# Fitting a minibinder to a helical surface of hydrophobic and basic residues

A site that mixes exposed hydrophobic side chains with arginines and lysines poses a double problem: a binder has to cover the nonpolar surface while leaving the charges either solvated or paired. The target here, an archaeal DUF1682 domain-containing protein, presented such a site, mostly on helices.

Target sequence: MPTSSYFTAFQSARALWKWIRRRDDEDEATAEQQQRLNRANHDREVAMVRAGTRADVERRRAESLIARSEAEAKARALRLAPVMKVFETVQANKRARTTNAERTPMESP

The starting design was an 87-residue minibinder that met the target with β-strands, loops and two helices.

Starting sequence: SDREQTFNFKDGSIVKLIKNKDNTLTVILVFDGEVLEVPIPLKDEDVLERIAYSAVFAKQADQDGDPEGMKQLLNLIKSLLKKYAAQ

Predicted complex (target, then binder):
């Protein structure tokens, strides 16, 4: 079972990365307007698609998104591999230290 | 809005990230008797993501009482900064 500190550290690292990528001048109105345009264009495309061809287009689109998501996940894992390797060692040492503390030898200096 | 993040470590080391208006992130590392200050364009996501994860994981190792793990991650940041600055 992963420790809460490992999960918290990973979530904190993701949050820091999102903070780095966040642009100060990207305001809510501009992003909302772009989302409205994207939705309107999507709705228009959906309305033009017939039932049979619509189902095939949707299936192919879903398959493409899954493949893209998997490729992005693999690329991210490769980018972070050196960092994750060190952190996994840190977490393993922490678990070993906790286990040894519970089984502390009776020998003392 | 807060344009900087600072990580202070028990051994006196510091990692500081400063978002600049010119779409760069200045990474400051005070570690092992060295002071590095390297501005990195936000478009260089590979190195910035590695630095971000390393800084947070180093802080976690420090909080967990593992100074060797913390130092390994700070050394990784130092290596990334030096490699980037040498290009």

Every structure and binding effect described here was predicted by computation, and none was measured. Each variant was made from the best design so far, called the incumbent, and compared with it.

## The helical face and its flanking strands

Binding-wise, the Q5R+K16R+L76F variant was predicted to be essentially unchanged, and it was not kept. On binder helix 2, L76 had touched target V83, and the larger phenylalanine also reached P82 and V86. Binder R5 preserved the glutamine's contacts with target L16 and W19, while position 16 had no lasting partner. Broader coverage brought no net gain in this combination.

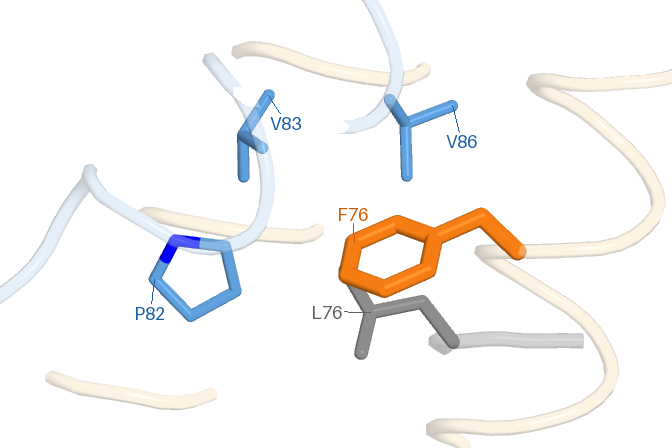
Binder mutation L76F, with the old side chain in gray, the new one in orange, and target P82, V83 and V86 in blue. In every panel, a dashed line is a polar contact in that particular model; the text counts only contacts that most of the models share.

The E45I+L76H substitutions reduced predicted affinity for the target. Binder E45 had rested against target W17 and formed a salt bridge with R21. The variant could not be placed reliably, so its contacts were unknown. Losing the charge pair or bringing polar histidine beside target V83 might each have been costly.

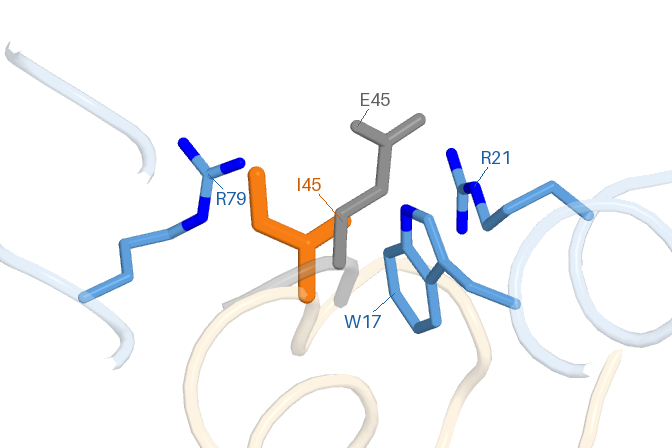
Binder mutation E45I beside target W17, R21 and R79.

The D2V+R3L+V56M variant probably bound about as strongly as the incumbent, according to the model, and was set aside. Binder position 2 kept its hydrogen bond to target W19, as a backbone interaction can when the side chain changes. Binder L3 gave up the salt bridge to target D24, and M56 retained target S12, A13 and L16 but not A9. These changes were either minor or offset one another.

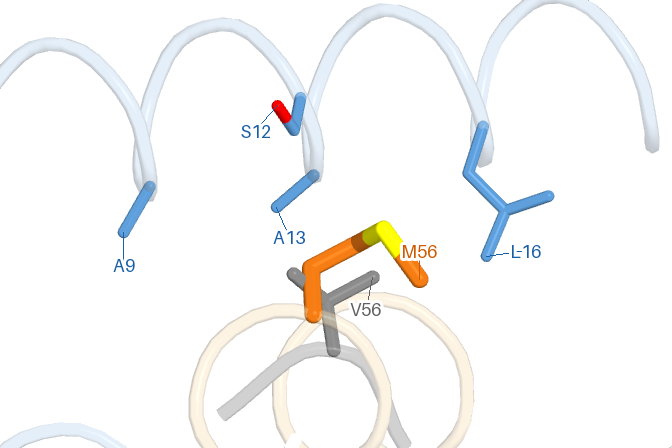
Binder mutation V56M with target A9, S12, A13 and L16.

## The center of helix 1

By the model's reckoning, the A52K+Q72Y variant was a far weaker binder than the incumbent. Binder A52 had sat against target L16, and Q72 against target V86. No dependable arrangement emerged for the variant. A long, charged lysine plausibly suited the alanine's hydrophobic surroundings poorly, although the tyrosine's effect could not be separated.

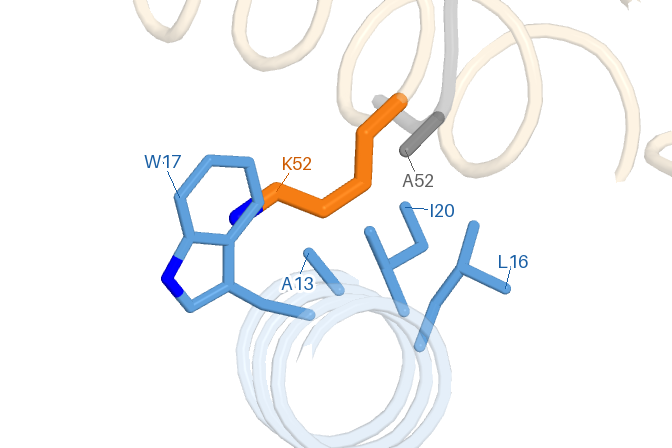
Binder mutation A52K among target A13, L16, W17 and I20.

Under D46E+Y53E, computed binding to the target was far worse. The ring of binder Y53 had lain among target F10, A13, R14 and L80, joining two distant stretches of sequence, while D46 had paired with target R79. The new geometry was uncertain. Glutamate at 53 would offer less nonpolar surface and be expensive to bury, though lengthening the acid at 46 may also have mattered.

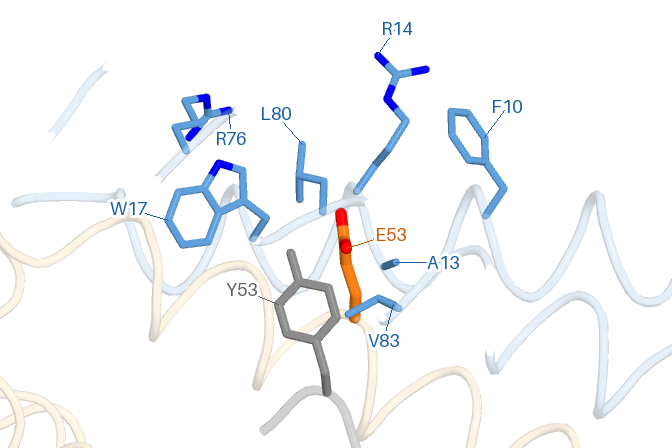
Binder mutation Y53E with target residues including F10, A13, R14 and L80.

Bearing D2N+E49D, the binder was predicted to hold the target far less strongly. Binder E49 had lain along target W17 and L80 and formed a salt bridge with R79, whereas D2 had bonded through backbone. Aspartate keeps glutamate's charge but is one methylene shorter. Lost reach was therefore a reasonable suspect, but no trustworthy complex was available to check it.

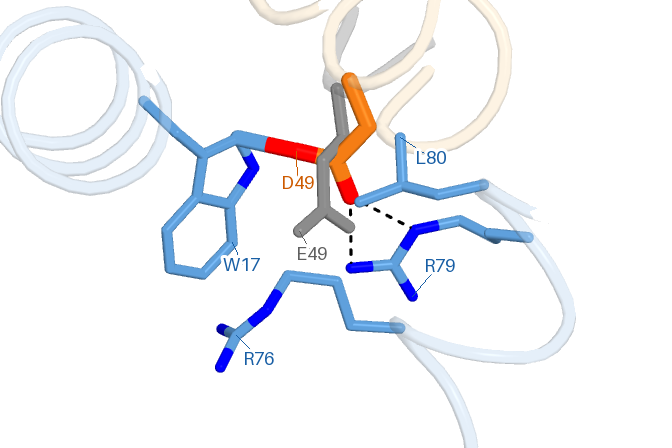
Binder mutation E49D near target W17, R76, R79 and L80.

## Along helix 1 and into the adjoining loop

Binding-wise, the D64E+D66Y variant was impaired in the prediction. Binder D64 and D66, at the end of helix 1 and in the next loop, had paired with target K94 and R97, respectively. Afterward E64 only grazed target S5, and Y66 found no stable partner. The binder also shifted, losing salt bridges to target R21 and R79, which suggested that the original acids helped set its position.

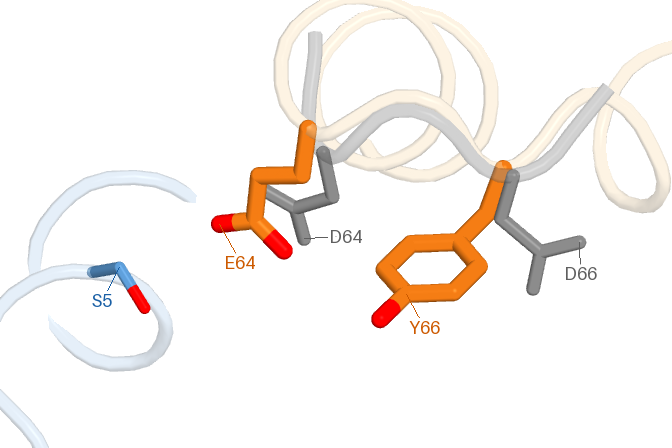
Binder mutations D64E+D66Y with target S5, the old binder superimposed on the new pose.

The Y53W+D66E substitutions lowered the expected affinity. Both preserved chemical class while adding size, yet the model could no longer settle on a placement. Tryptophan may have crowded the tyrosine's space between target F10 and L80, or glutamate may have met target R97 less well than aspartate had.

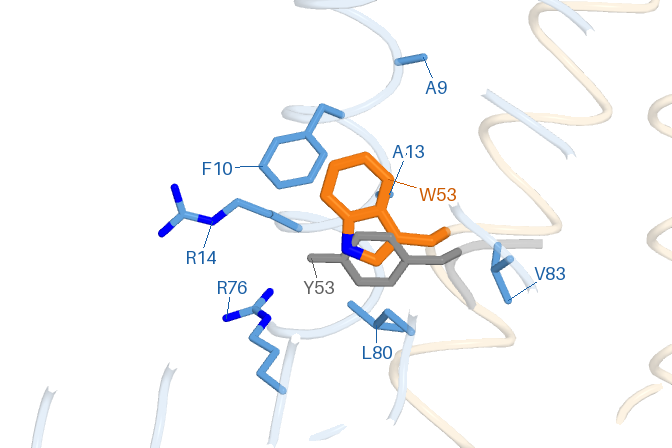
Binder mutation Y53W, superimposed on the earlier design's pose, with target residues including F10, A13, R14 and L80.

The D2Q+R50G+A61R variant probably bound less strongly, as modelled. Binder R50 had leaned on target R79 and V83 and hydrogen-bonded to the backbone of R79, while A61 had just brushed target V90. The new contacts could not be assigned. Glycine removes side-chain packing and tends to destabilize helices, and arginine at 61 adds bulk and charge, so either could have contributed.

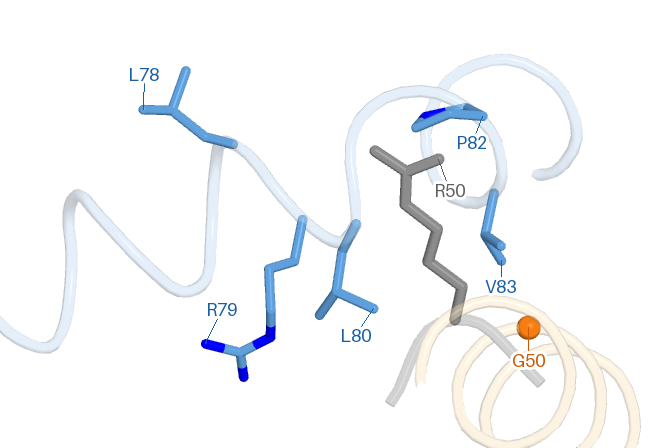
Binder mutation R50G opposite target L78, R79, L80, P82 and V83.

By the model's reckoning, the D2E+D64R variant was a weaker binder than the incumbent. Binder E2 kept the backbone hydrogen bond to target W19. At binder position 64, packing and a salt bridge with target K94 gave way to a backbone hydrogen bond. Both variants that altered D64 lost this charge pair and fared worse, consistent with a useful pairing, though neither changed D64 alone.

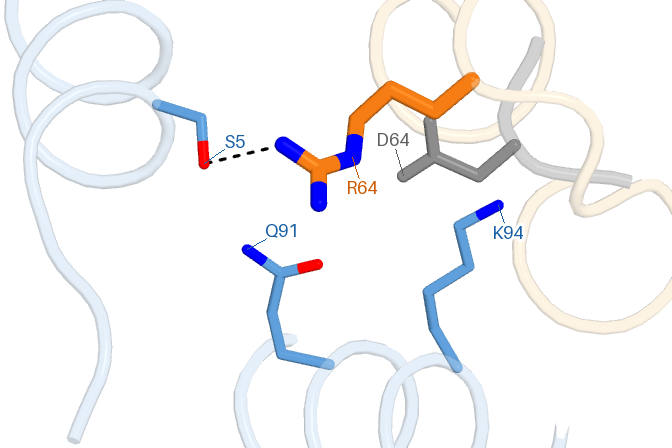
Binder mutation D64R with target S5, Q91 and K94.

Under Q5Y+A52M, predicted binding was far worse. Binder Q5 and A52 had both touched target L16, and Q5 also W19, but the variant yielded no credible docking. Neutral methionine and charged lysine at 52 had now both accompanied large losses, so limited room explained the pattern better than charge alone. Each had come with a tyrosine elsewhere, which kept the inference tentative.

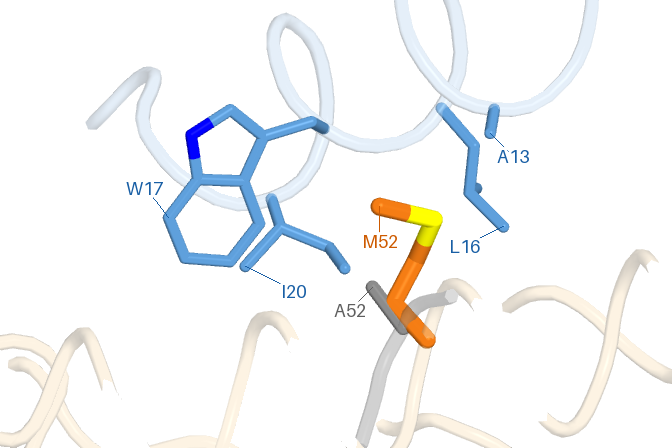
Binder mutation A52M among target A13, L16, W17 and I20.

## Where both helices face target P82 to V90

Bearing R50N+L76F+K83D, the binder was predicted to bind more strongly, and it replaced the starting design as incumbent. Binder N50 hydrogen-bonded to the backbone of target V83 as well as R79, and its packing moved from R79 and V83 to P82 and V83. Binder F76 again covered target P82, V83 and V86, while the binder's own position 83 made no persistent contact.

Since L76F had also appeared in a neutral variant, the ring could not simply take the credit. The asparagine's fit, or a more negative binder facing a basic site, may have helped.

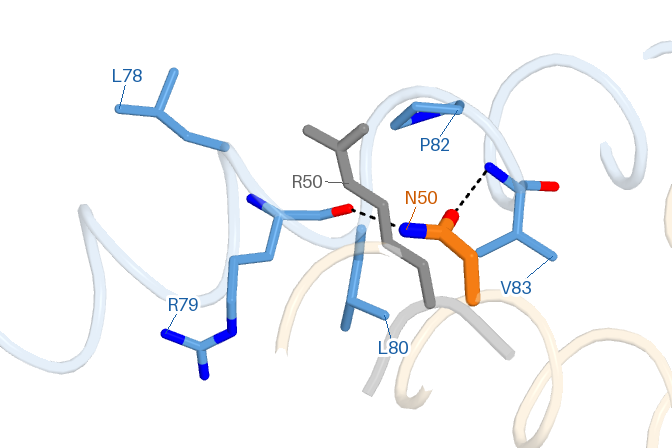
Binder mutation R50N opposite target L78, R79, L80, P82 and V83.

Binding-wise, the S54A+Q72L variant was computed to be improved, and both mutations were carried forward. The contacts did not explain why: binder position 54 still skimmed target V83, and 72 still rested on target V90. Both mutations removed polar groups near valines, which may have lowered the cost of excluding water.

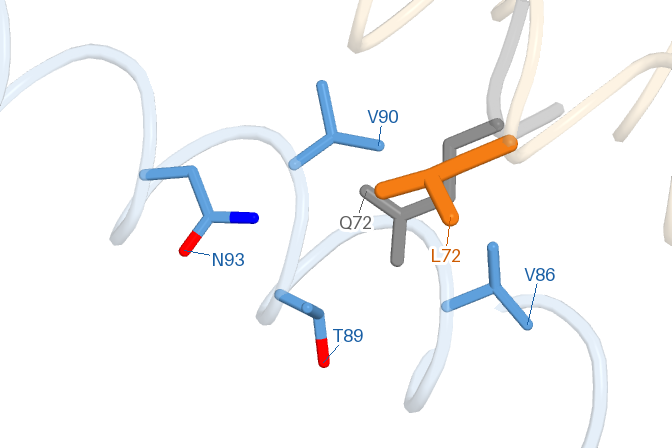
Binder mutation Q72L with target V86, T89, V90 and N93.

The P67S+F76H substitutions reduced modelled affinity. Binder H76 reached target P82, V83 and V86 just as phenylalanine had, although binder F57 lost touch with V83. Histidine's polar ring nitrogens likely suited this nonpolar patch poorly, in keeping with the earlier variant containing L76H. Binder position 67 had no regular partner before or after, but losing proline could have loosened the start of helix 2.

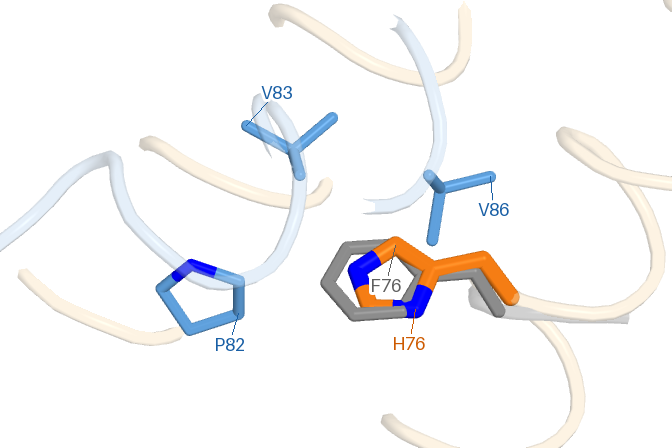
Binder mutation F76H against target P82, V83 and V86.

## From target W17 across to F87

The D46A+L48F variant probably bound less strongly, by the prediction. Binder F48 extended the leucine's contact with target W17 to I20 and R21, and A46 still touched target R79, so the contacts offered no clear cause. Although D46 no longer formed a salt bridge in the incumbent, its charge may still have been useful near arginine. Alternatively, the larger ring may have fitted with strain.

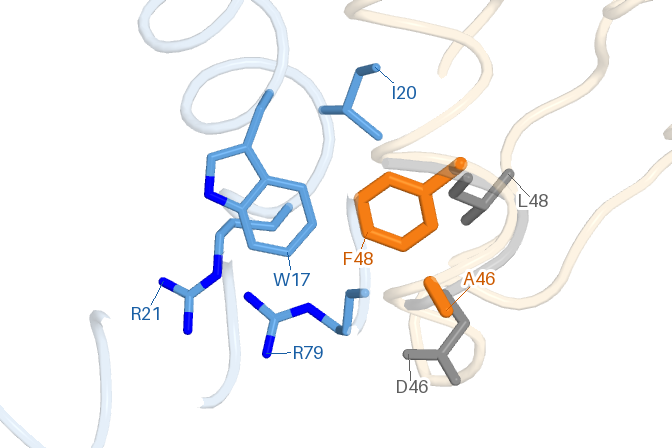
Binder mutations D46A+L48F with target W17, I20, R21 and R79.

By the model's reckoning, the R3M+E49D variant was weaker than the incumbent. Binder position 3 remained marginal to the interface. Binder D49 kept target W17 and R79 as partners, even adding a hydrogen bond to W17 and a salt bridge to R21. However, it lost target L80, and binder E45 and L48 came away from W17. Both variants containing E49D had now fared worse, suggesting that glutamate's reach and packing outweighed extra polar bonds.

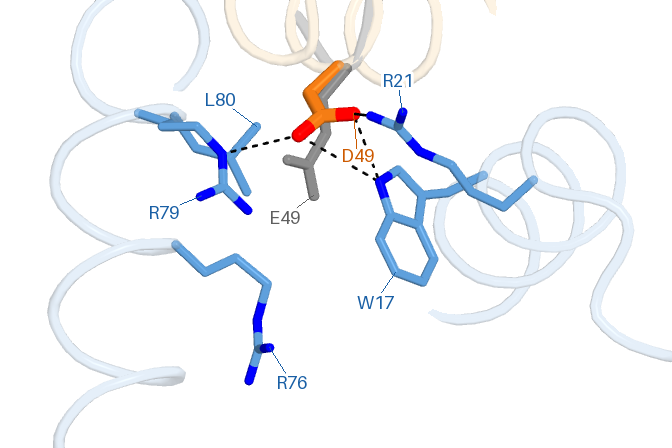
Binder mutation E49D with target W17, R21, R76, R79 and L80.

Under D11G+L73F, predicted binding was better, and the variant became the incumbent. Binder L73 had touched target V86 and V90, and phenylalanine added V83 and F87. Elsewhere, binder F57 gained contact with target Y6, and D64 a hydrogen bond to target S5. Fuller hydrophobic packing was a plausible cause, though binder G11, without steady contact itself, might have eased its loop's conformation.

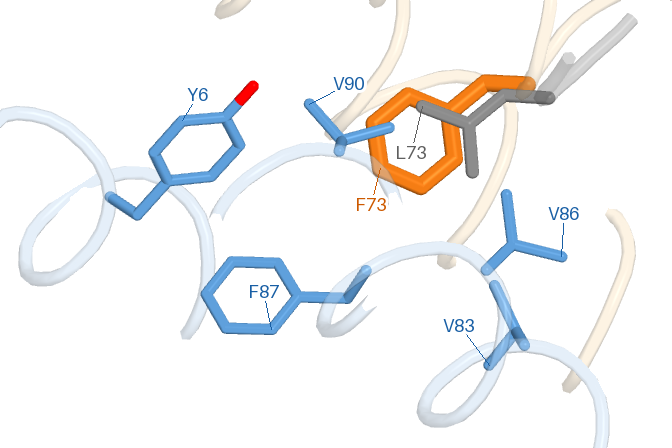
Binder mutation L73F among target Y6, V83, V86, F87 and V90.

## The interface as a whole

The best design carried D11G+R50N+S54A+Q72L+L73F+L76F+K83D. It was predicted to bind far better than the start, and its interface was modelled with confidence.

Final sequence: SDREQTFNFKGGSIVKLIKNKDNTLTVILVFDGEVLEVPIPLKDEDVLENIAYAAVFAKQADQDGDPEGMKLFLNFIKSLLKDYAAQ

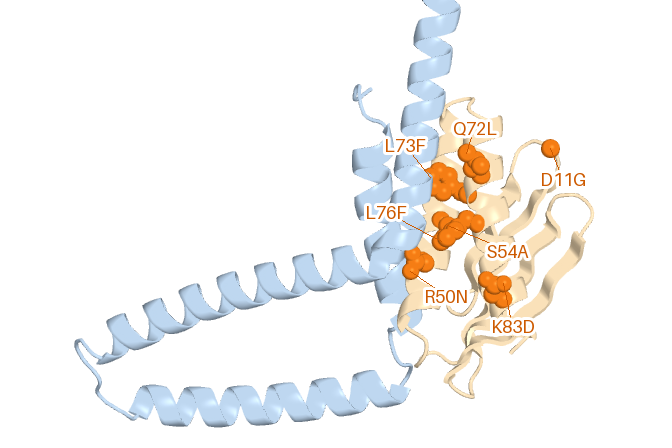
The final complex, with the target in pale blue, the binder in pale orange, and side chains that differ from the start as orange spheres.

The predictions favored a nonpolar face on binder helix 2, with L72, F73 and F76 covering target P82, V83, V86, F87 and V90. On helix 1, they favored keeping a small A52 against target L16 and the aromatic Y53 across the center, beside F57, which was never varied. Binder position 56 accepted valine or methionine, and N50 supplied hydrogen bonds to the target backbone. The binder's strands covered target L16, W19 and I20.

Around this core, the favored designs kept acids of particular lengths: binder E49 for target R79, D64 for K94, and D66 for R97. The predictions argued against bulk at binder position 52, charge or a larger ring at 53, glycine at 50, histidine at 76, a shorter acid at 49, and replacing the aspartates at 46, 64 and 66. Because every variant combined mutations, each of these preferences remained an inference.